The target was a pentatricopeptide repeat-containing protein from Cardamine amara subsp. amara: MRESGLEPDSATFVSVLSAFAQTGAISLGSWVHQYIVCEGIDLNVKLGTALINLYSRCGDVGKAREVFDKMKETNVAAWTAMISAYGTHGYGKEASITF

The starting antibody Fv, numbered sequentially along each chain, was: VH: EVQLVESGGGLVQPGRSLRLSCTTSGFTFSDYFMSWFRQAPGKGLEWVGFIGNAENWTTAEYAAFVKGRFTISRDDSRSIAYLQMTSLKPEDTAVYYCSRYDRRYRIYGYWGQGTLVTVSS VL: DILMTQTPLSLSVTPGQPASISCKSSQSNPFLRLLSRHYWYLQKPGQSPQLLIYETTKRYSGVPERFSGSGSGTDFTLKIRRVEAEDVGVYYCMQLFVSQSTFGQGTKVEIK

Here is the predicted structure of the unmutated complex.
């Protein structure tokens, strides 16, 4: 039996989180993050990067770092997002350590 | 048998603090998120907040009316969830319930009997 | 921010007659509506809330078949085909997003 035919796929979450970050709907994005975690949806590189960008936009560098640390795989986009979060919010020392 | 028992309620003066406990048994506590709800006398049910578990969501989330006054925590070794309430107001007078969140079925299927908190001069 | 509005707030029903309770969600974001789930609870006098319907239409374990749920989008309905004396209490609709809950005001059901 299919659990649900209504569940969005990972690409849909990425698109929605990106739109929430762009429009400044950060609280909505945080609720989607909570849904992702509570439903056990894997944090692939694209999804993790979308969350880092979301939290960077709202100035919650700590949560952005939490997401980064929990990602199983990272790429240039994820590292760039995290460095940009540190740089934008005055955490230059933390940015150089992360690299 | 799944059991949840709230305790720690009572009469307390405005501005004081009170800690409620939700003692659980009959299930693997660490697998579940835990929520607190309340019901003012003659009023409806209201969600207070939840705490996730160590593997999924390690922080607590709260309803807007909490405004930093309440803290939810858990002790997995004792299978107990807590609601620490501070700066209590008369409008916090309610029966407080705990319930476990079953992530598989997305339900709050088991509730305690509640513990009454009365905030009055 | 989200409101769940129940109508009616009170019902007096002759035993054996049907009852219907409506619930409307104020959630305006279509993606959050998609992720949200809807529930019905009964609180009998002096008791804790008990789950009746989960995910809009699914009866919880032990719930009689006379209870049925329906709805989509923002509009949800609980129906009791033939009300029995044991069905008295306050009925709450609830919208769930993850483990976060918003209840309606409740509908008190009494037997005439």
């Amino acid at each position: 039996m299919r659990e649900s035919g209504l569940e969005p796929d990972s690409a849909t979450f990425v698109s929605v989180l990106s739109a929430f970050a762009q429009t400044g709907a950060i609280s909505l994005g945080s609720w989607v993050h909570q849904y992702i975690v509570c439903e056990g949806i894997d944090l692939n590189v694209k999804l993790g990067t979308a969350l880092i960008n979301l939290y960077s936009r709202c100035g919650d560098v700590g949560k952005a770092r939490e997401v980064f640390d929990k990602m199983k795989e990272t790429n240039v986009a994820a590292w760039t997002a995290m460095i940009s979060a540190y740089g934008t919010h005055g955490y230059g020392k933390e940015a150089s350590i992360t690299f | 048998e799944v059991q949840l028992v709230e305790s720690g309620g009572g009469l307390v003066q405005p501005g004081r603090s009170l800690r409620l406990s939700c003692t659980t048994s009959g299930f693997t506590f660490s697998d579940y998120f835990m929520s607190w709800f309340r019901q003012a006398p003659g009023k409806g049910l209201e969600w207070v907040g939840f705490i996730g578990n160590a593997e999924n969501w390690t922080t607590a989330e709260y309803a807007a009316f909490v405004k930093g006054r309440f803290t939810i925590s858990r002790d997995d070794s004792r299978s107990i969830a807590y609601l620490q309430m501070t700066s209590l107001k008369p409008e916090d007078t309610a029966v407080y319930y705990c319930s476990r969140y079953d992530r598989r079925y997305r339900i709050y299927g088991y509730w305690g009997q509640g513990t009454l908190v009365t905030v009055s001069s | 921010d989200i409101l769940m509005t129940q109508t009616p707030l009170s019902l007096s029903v002759t035993p054996g007659q049907p009852a219907s309770i409506s619930c409307k969600s104020s959630q305006s974001n279509p993606f959050l509506r998609l992720l949200s789930r809807h529930y019905w609870y009964l609180q009998k006098p002096g008791q804790s809330p008990q789950l009746l319907i989960y995910e809009t239409t699914k009866r919880y374990s032990g719930v009689p078949e006379r209870f049925s749920g329906s709805g989509s989008g923002t509009d949800f309905t609980l129906k009791i085909r033939r009300v029995e004396a044991e069905d008295v209490g306050v009925y709450y609709c609830m919208q769930l997003f993850v483990s976060q809950s918003t209840f309606g005001q409740g509908t008190k059901v009494e037997i005439k």

All structures and effects on binding were computed, and none was tested by experiment.

We began with heavy R104N/light R37N, which was predicted to render the binder far less potent than the starting design, our initial reference. Heavy R104 had no lasting contact, but light R37, in CDR-L1, had formed a salt bridge with target E7. Neutral asparagine could not replace that charge pairing, a plausible cost, although the variant could not be placed reliably on the target.

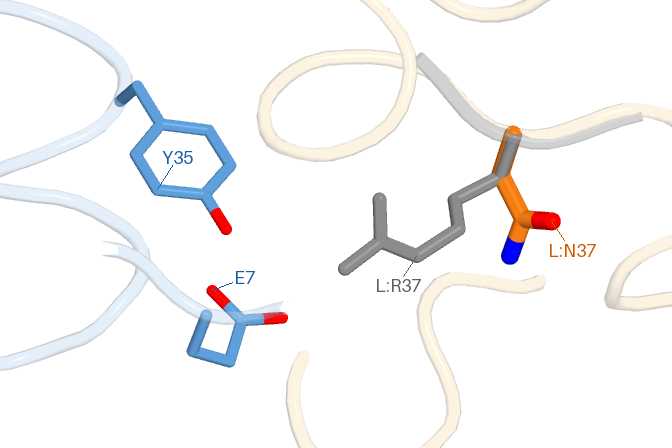
Light R37N laid onto the earlier pose near target E7 and Y35, with the old side chain gray, the new one orange and target residues blue. Here and below, any dashes link polar atoms that lie close in one sampled model; a bond that most other predictions lack is treated as absent in the text.

Carrying light N29M/F31M, the binder was expected to attach much less firmly. In CDR-L1, N29 had only grazed the target, whereas F31 had lain across a largely hydrophobic patch of target P8, T12, F13, V16 and V32. No dependable pose emerged, but flexible methionine may have been a poor stand-in for a broad, rigid ring.

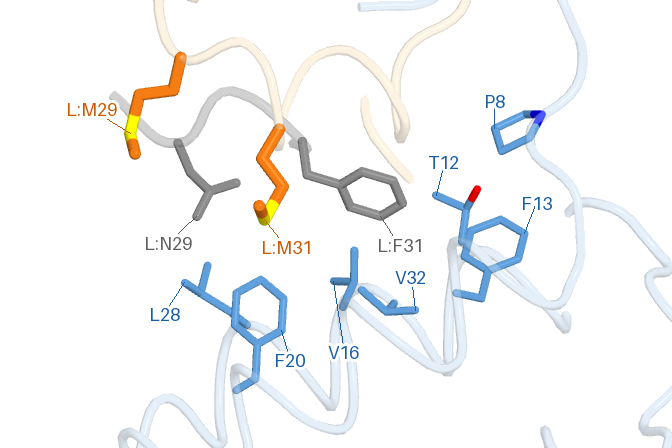
Light F31M and N29M with target P8, T12, F13, V16, F20, L28 and V32.

The predicted effect of heavy R103N/light Q100E was detrimental. Heavy R103, in CDR-H3, had hydrogen-bonded to the backbone of target C38, while light Q100, in CDR-L3, had rested against target W31 and hydrogen-bonded to Q34. Asparagine perhaps lacked arginine's reach, though the uncertain pose left either substitution open to suspicion.

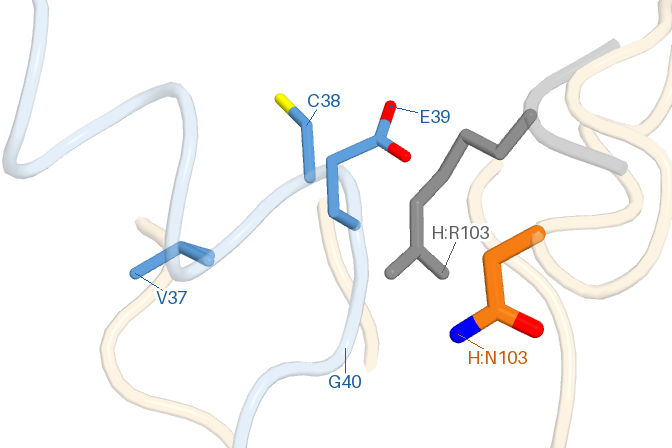
Heavy R103N with target V37, C38, E39 and G40.

Heavy W57G/light N29H/L34A/F97L appeared, in the prediction, to make the binder less potent. Heavy W57, in CDR-H2, had covered target Q34 and V37, and light F97, in CDR-L3, had met target W31 and Y35. Light N29 and L34 were peripheral. Removing an entire tryptophan side chain seemed a likely cost, but the new contacts could not be established.

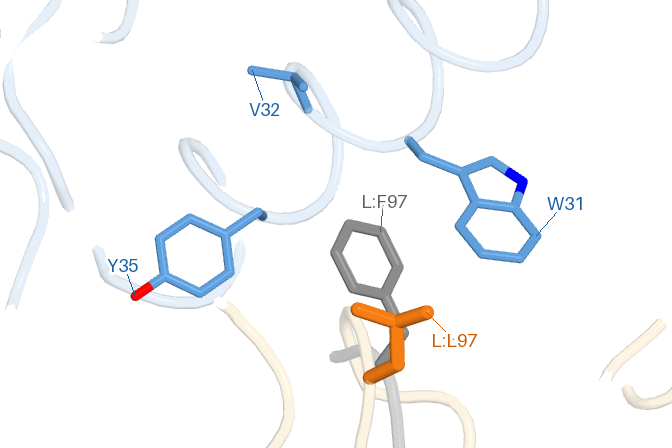
Light F97L with target W31, V32 and Y35.

With heavy Y101H/light F97Q, the binder was predicted to hold on less firmly. Heavy Y101 had merely brushed target E39. Light F97, however, had faced the rings of target W31 and Y35, surroundings that probably suited a polar amide poorly. This remained an inference, since the modeled placement was unreliable.

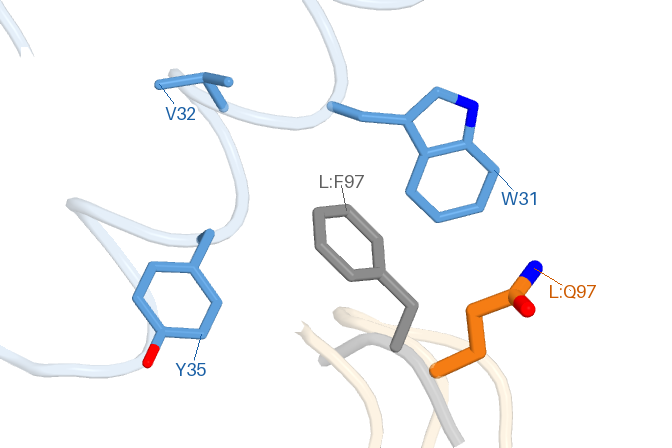
Light F97Q with target W31, V32 and Y35.

The computed effect of heavy R103W/R104H/light F31Y/L35E was strongly detrimental, and no convincing pose resulted. Heavy R103 had supplied the bond to the target C38 backbone. On the light chain, a hydroxyl was added to F31 and a charge replaced L35, which had nestled against target P8, F13 and Y35. Burying polar groups on that greasy surface may have been expensive.

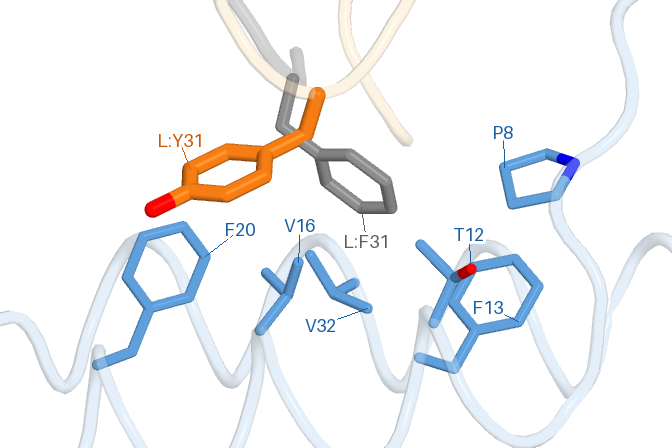
Light F31Y laid onto the earlier pose near target P8, T12, F13, V16, F20 and V32.

Heavy R106L/light N29H/L34S/F97L was expected to leave the binder less potent. Heavy R106, in CDR-H3, had formed salt bridges with target E7 and E39, which leucine could not do. The light substitutions altered marginal contacts and the ring facing target W31 and Y35. With the pose unresolved, the lost charge was only a candidate explanation.

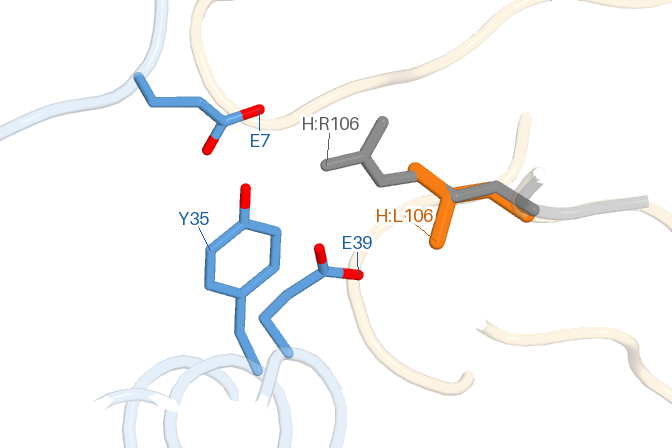
Heavy R106L laid onto the earlier pose near target E7, Y35 and E39.

Carrying heavy G52Y/light F97L, the binder was predicted to attach more firmly, and this variant became the reference. Where glycine had offered no steady contact, heavy Y52 in CDR-H2 now lay against target V37 and C38. Light L97 kept W31 but gave up Y35. The pose shifted, bringing light L32 and V98 against target W31, while light F31 traded P8 and F13 for F20. The added tyrosine surface was an attractive explanation, but neither substitution was tried alone.

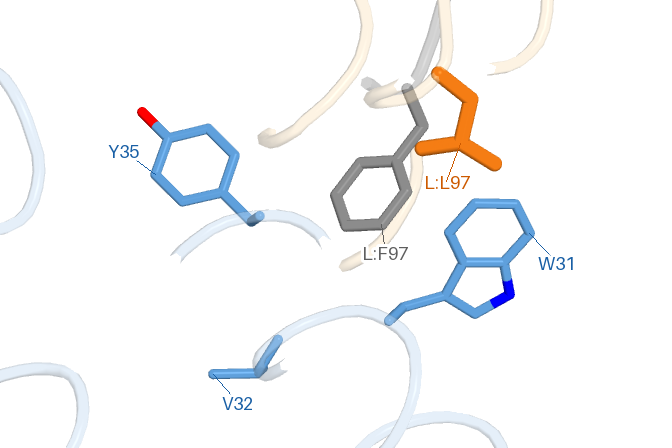
Light F97L with target W31, V32 and Y35.

The modeled effect of heavy F50M/Y52W/light F31R/L32Y was severely detrimental. Heavy F50 had skimmed target C38, and heavy Y52 had covered V37 and C38. Light F31 had met target V16, F20 and V32, with light L32 against L28 and W31. Arginine in such nonpolar company, or crowding by the larger rings, could have been responsible, but there was no trustworthy pose to consult.

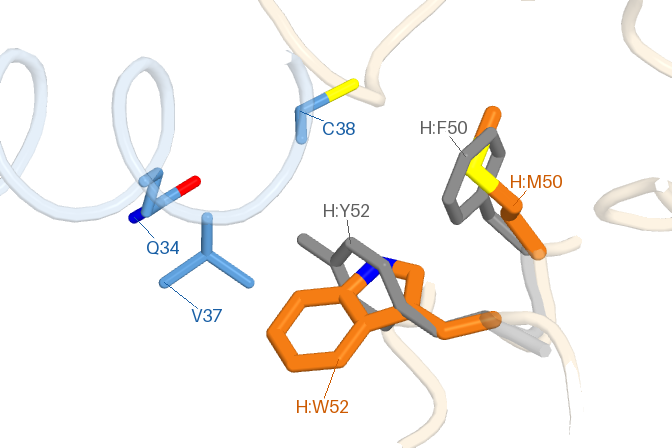
Heavy Y52W and F50M laid onto the earlier pose near target Q34, V37 and C38.

Heavy Y108F/light V98G/S99A/Q100E was predicted to render the binder more potent, and all of these were carried into the new reference. Heavy position 108 had no steady contact before or after. In CDR-L3, V98 had pressed against target W31, Q34, Y35 and C38, which glycine only grazed. Light A99, however, gained a backbone hydrogen bond to Q34, and light E100 added one to W31, whose indole NH suits a carboxylate. Heavy framework E61 also bonded to Q34, and heavy F50 settled against C38.

Removing the valine may have let the loop sit closer, though no substitution was isolated. Q100E had earlier belonged to a losing variant, so it was no guarantee of improvement.

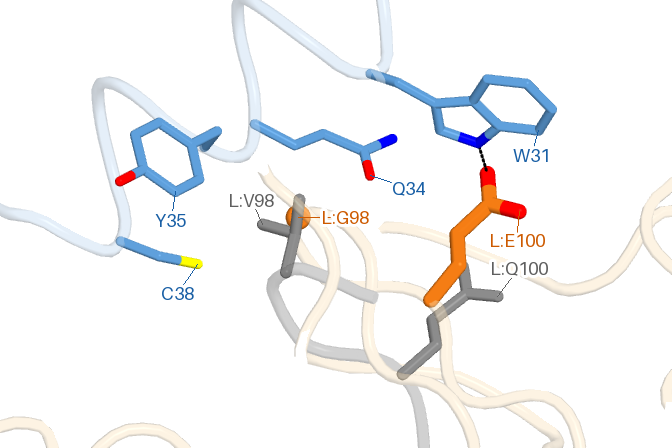
Light V98G and Q100E with target W31, Q34, Y35 and C38.

Bearing heavy T58D/T59S/R106P/light E100Y, the binder was expected to attach less firmly. Heavy positions 58 and 59 stayed marginal, but proline at 106 abandoned the salt bridge with target E39. Light Y100 leaned on target W31 and Q34 without glutamate's hydrogen bond, and heavy W57 lost target H33, V37 and E66. Light R37 picked up E39 but also approached the like-charged target R2. The new contacts apparently did not repay the losses.

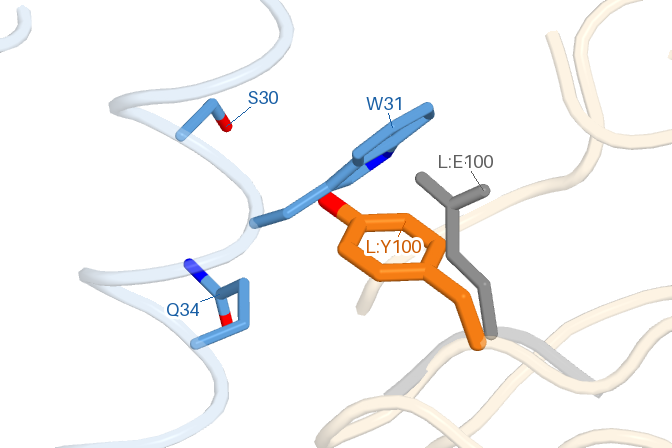
Light E100Y with target S30, W31 and Q34.

The predicted effect of light S36L/G98H was highly detrimental. Light S36 had no regular partner on the target, while G98 had sat just off the helix face bearing target W31, Q34, Y35 and C38. A histidine ring might not have fitted there, although the pose was too uncertain to show a clash or to clear S36L.

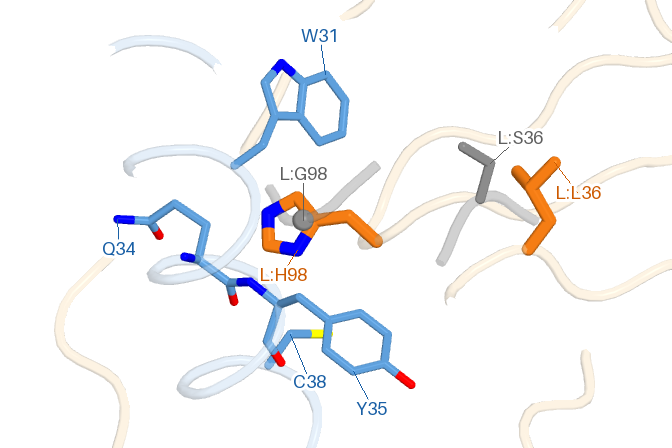
Light G98H and S36L with target W31, Q34, Y35 and C38.

Heavy F50V/light T56S was computed to make the binder less potent. Light position 56 had no steady contact in either form, whereas the shorter heavy V50 no longer reached target C38. Heavy W57 found new neighbors, but heavy E61 lost its hydrogen bond to target Q34, and light A99 its snug fit there. The phenylalanine may therefore have supported the arrangement around Q34 as well as covering C38.

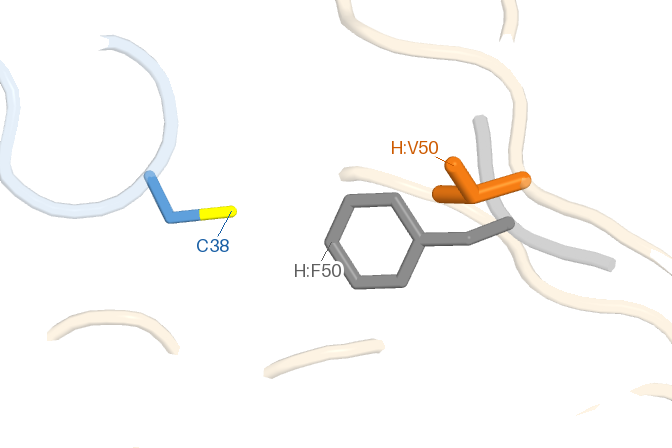
Heavy F50V with target C38.

With heavy Y101S/light F31G/L32P/R37L, the binder was predicted to attach far less firmly. Heavy Y101 and light R37 had only glancing contacts in the reference. Light F31, though, again spanned the patch from target P8 to V32, and light L32 lay against L28 and W31. Glycine and proline probably stripped away hydrophobic surface and may have reshaped CDR-L1, but no credible placement was found.

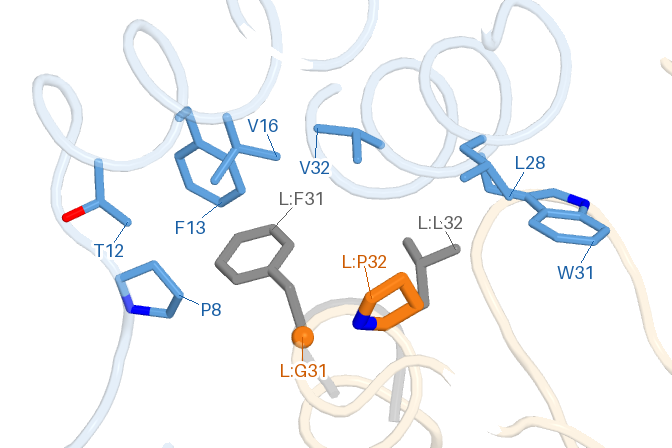
Light F31G and L32P laid onto the earlier pose near target P8, T12, F13, V16, L28, W31 and V32.

The predicted effect of heavy T58A/light L35I was roughly neutral, and the reference was kept. Heavy T58 had only skirted target K70. Light I35 retained target V32 and Y35 but let go of leucine's contacts with P8 and F13. Heavy W57 also lost target H33, V37 and E66, while heavy N56 gained V37. The contacts did not explain why these losses cost so little.

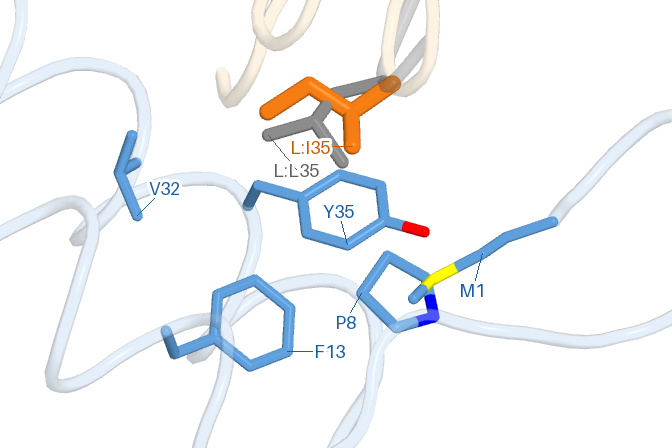
Light L35I with target M1, P8, F13, V32 and Y35.

Heavy F33I/R103K/light L32A/E100D was expected to render the binder much less potent. Heavy F33, in CDR-H1, and heavy R103 had held target C38 through packing and a backbone bond, while light L32 and E100 had converged on target W31. Each replacement kept the general chemistry in a smaller side chain. The pose was indeterminate, but the result suggested that reach and shape mattered too.

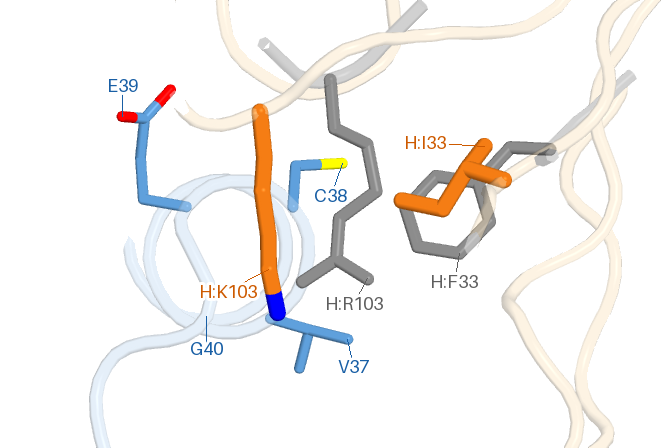
Heavy R103K and F33I with target V37, C38, E39 and G40.

Carrying heavy Y101K/light G98Y, the binder was predicted to attach much less firmly. Heavy Y101 had been at the fringe of target E39, and lysine's complementary charge brought no evident rescue. Tyrosine at light 98, like histidine before it, put a ring where glycine had lain near target W31, Q34, Y35 and C38. Crowding was again plausible, though no reliable pose confirmed it.

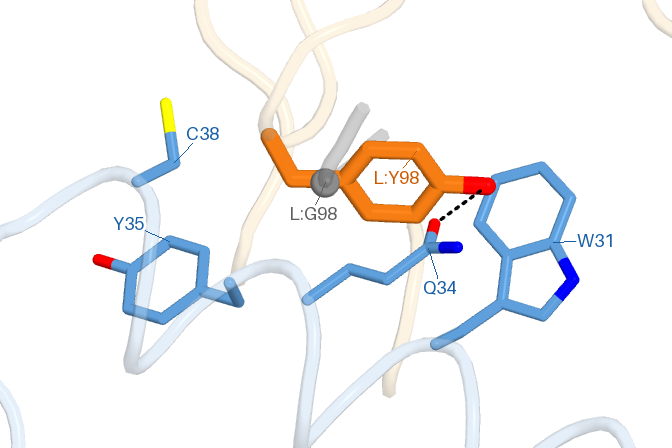
Light G98Y with target W31, Q34, Y35 and C38.

The best design overall thus carried heavy G52Y/Y108F/light F97L/V98G/S99A/Q100E. It was predicted to bind far better than the starting design, with a confidently modeled interface.

Its sequence was: VH: EVQLVESGGGLVQPGRSLRLSCTTSGFTFSDYFMSWFRQAPGKGLEWVGFIYNAENWTTAEYAAFVKGRFTISRDDSRSIAYLQMTSLKPEDTAVYYCSRYDRRYRIFGYWGQGTLVTVSS VL: DILMTQTPLSLSVTPGQPASISCKSSQSNPFLRLLSRHYWYLQKPGQSPQLLIYETTKRYSGVPERFSGSGSGTDFTLKIRRVEAEDVGVYYCMQLLGAESTFGQGTKVEIK

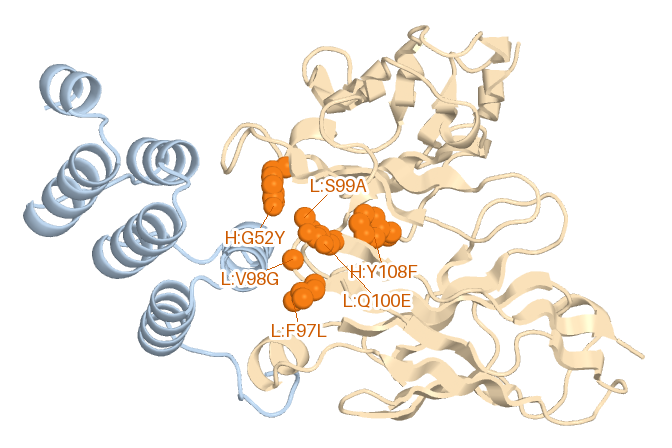
The whole final complex, with the target pale blue, the binder pale orange and the side chains that differ from the start as orange spheres.

Taken together, the predictions favored a binder that gripped the target helix from W31 to E39 and covered the hydrophobic patch beside it. On the light chain, that meant phenylalanine at 31 on the patch, and aliphatic side chains at 32, 35 and 97 around target W31 and Y35. It also meant glycine at 98, a backbone bond from 99 to target Q34, and glutamate at 100 to bond with W31.

On the heavy chain, the predictions favored aromatic rings at 33, 50, 52 and 57 around target V37 and C38, with E61 bonding to Q34. They also favored arginines at 103 and 106 for the C38 backbone and the charge of E39.

Because substitutions always came in groups, the cautions applied most securely to combinations. The predictions argued against rings at light 98, replacing light F31, polar or charged groups at light 35 and 97, and shortening the side chains that reached target W31 and C38.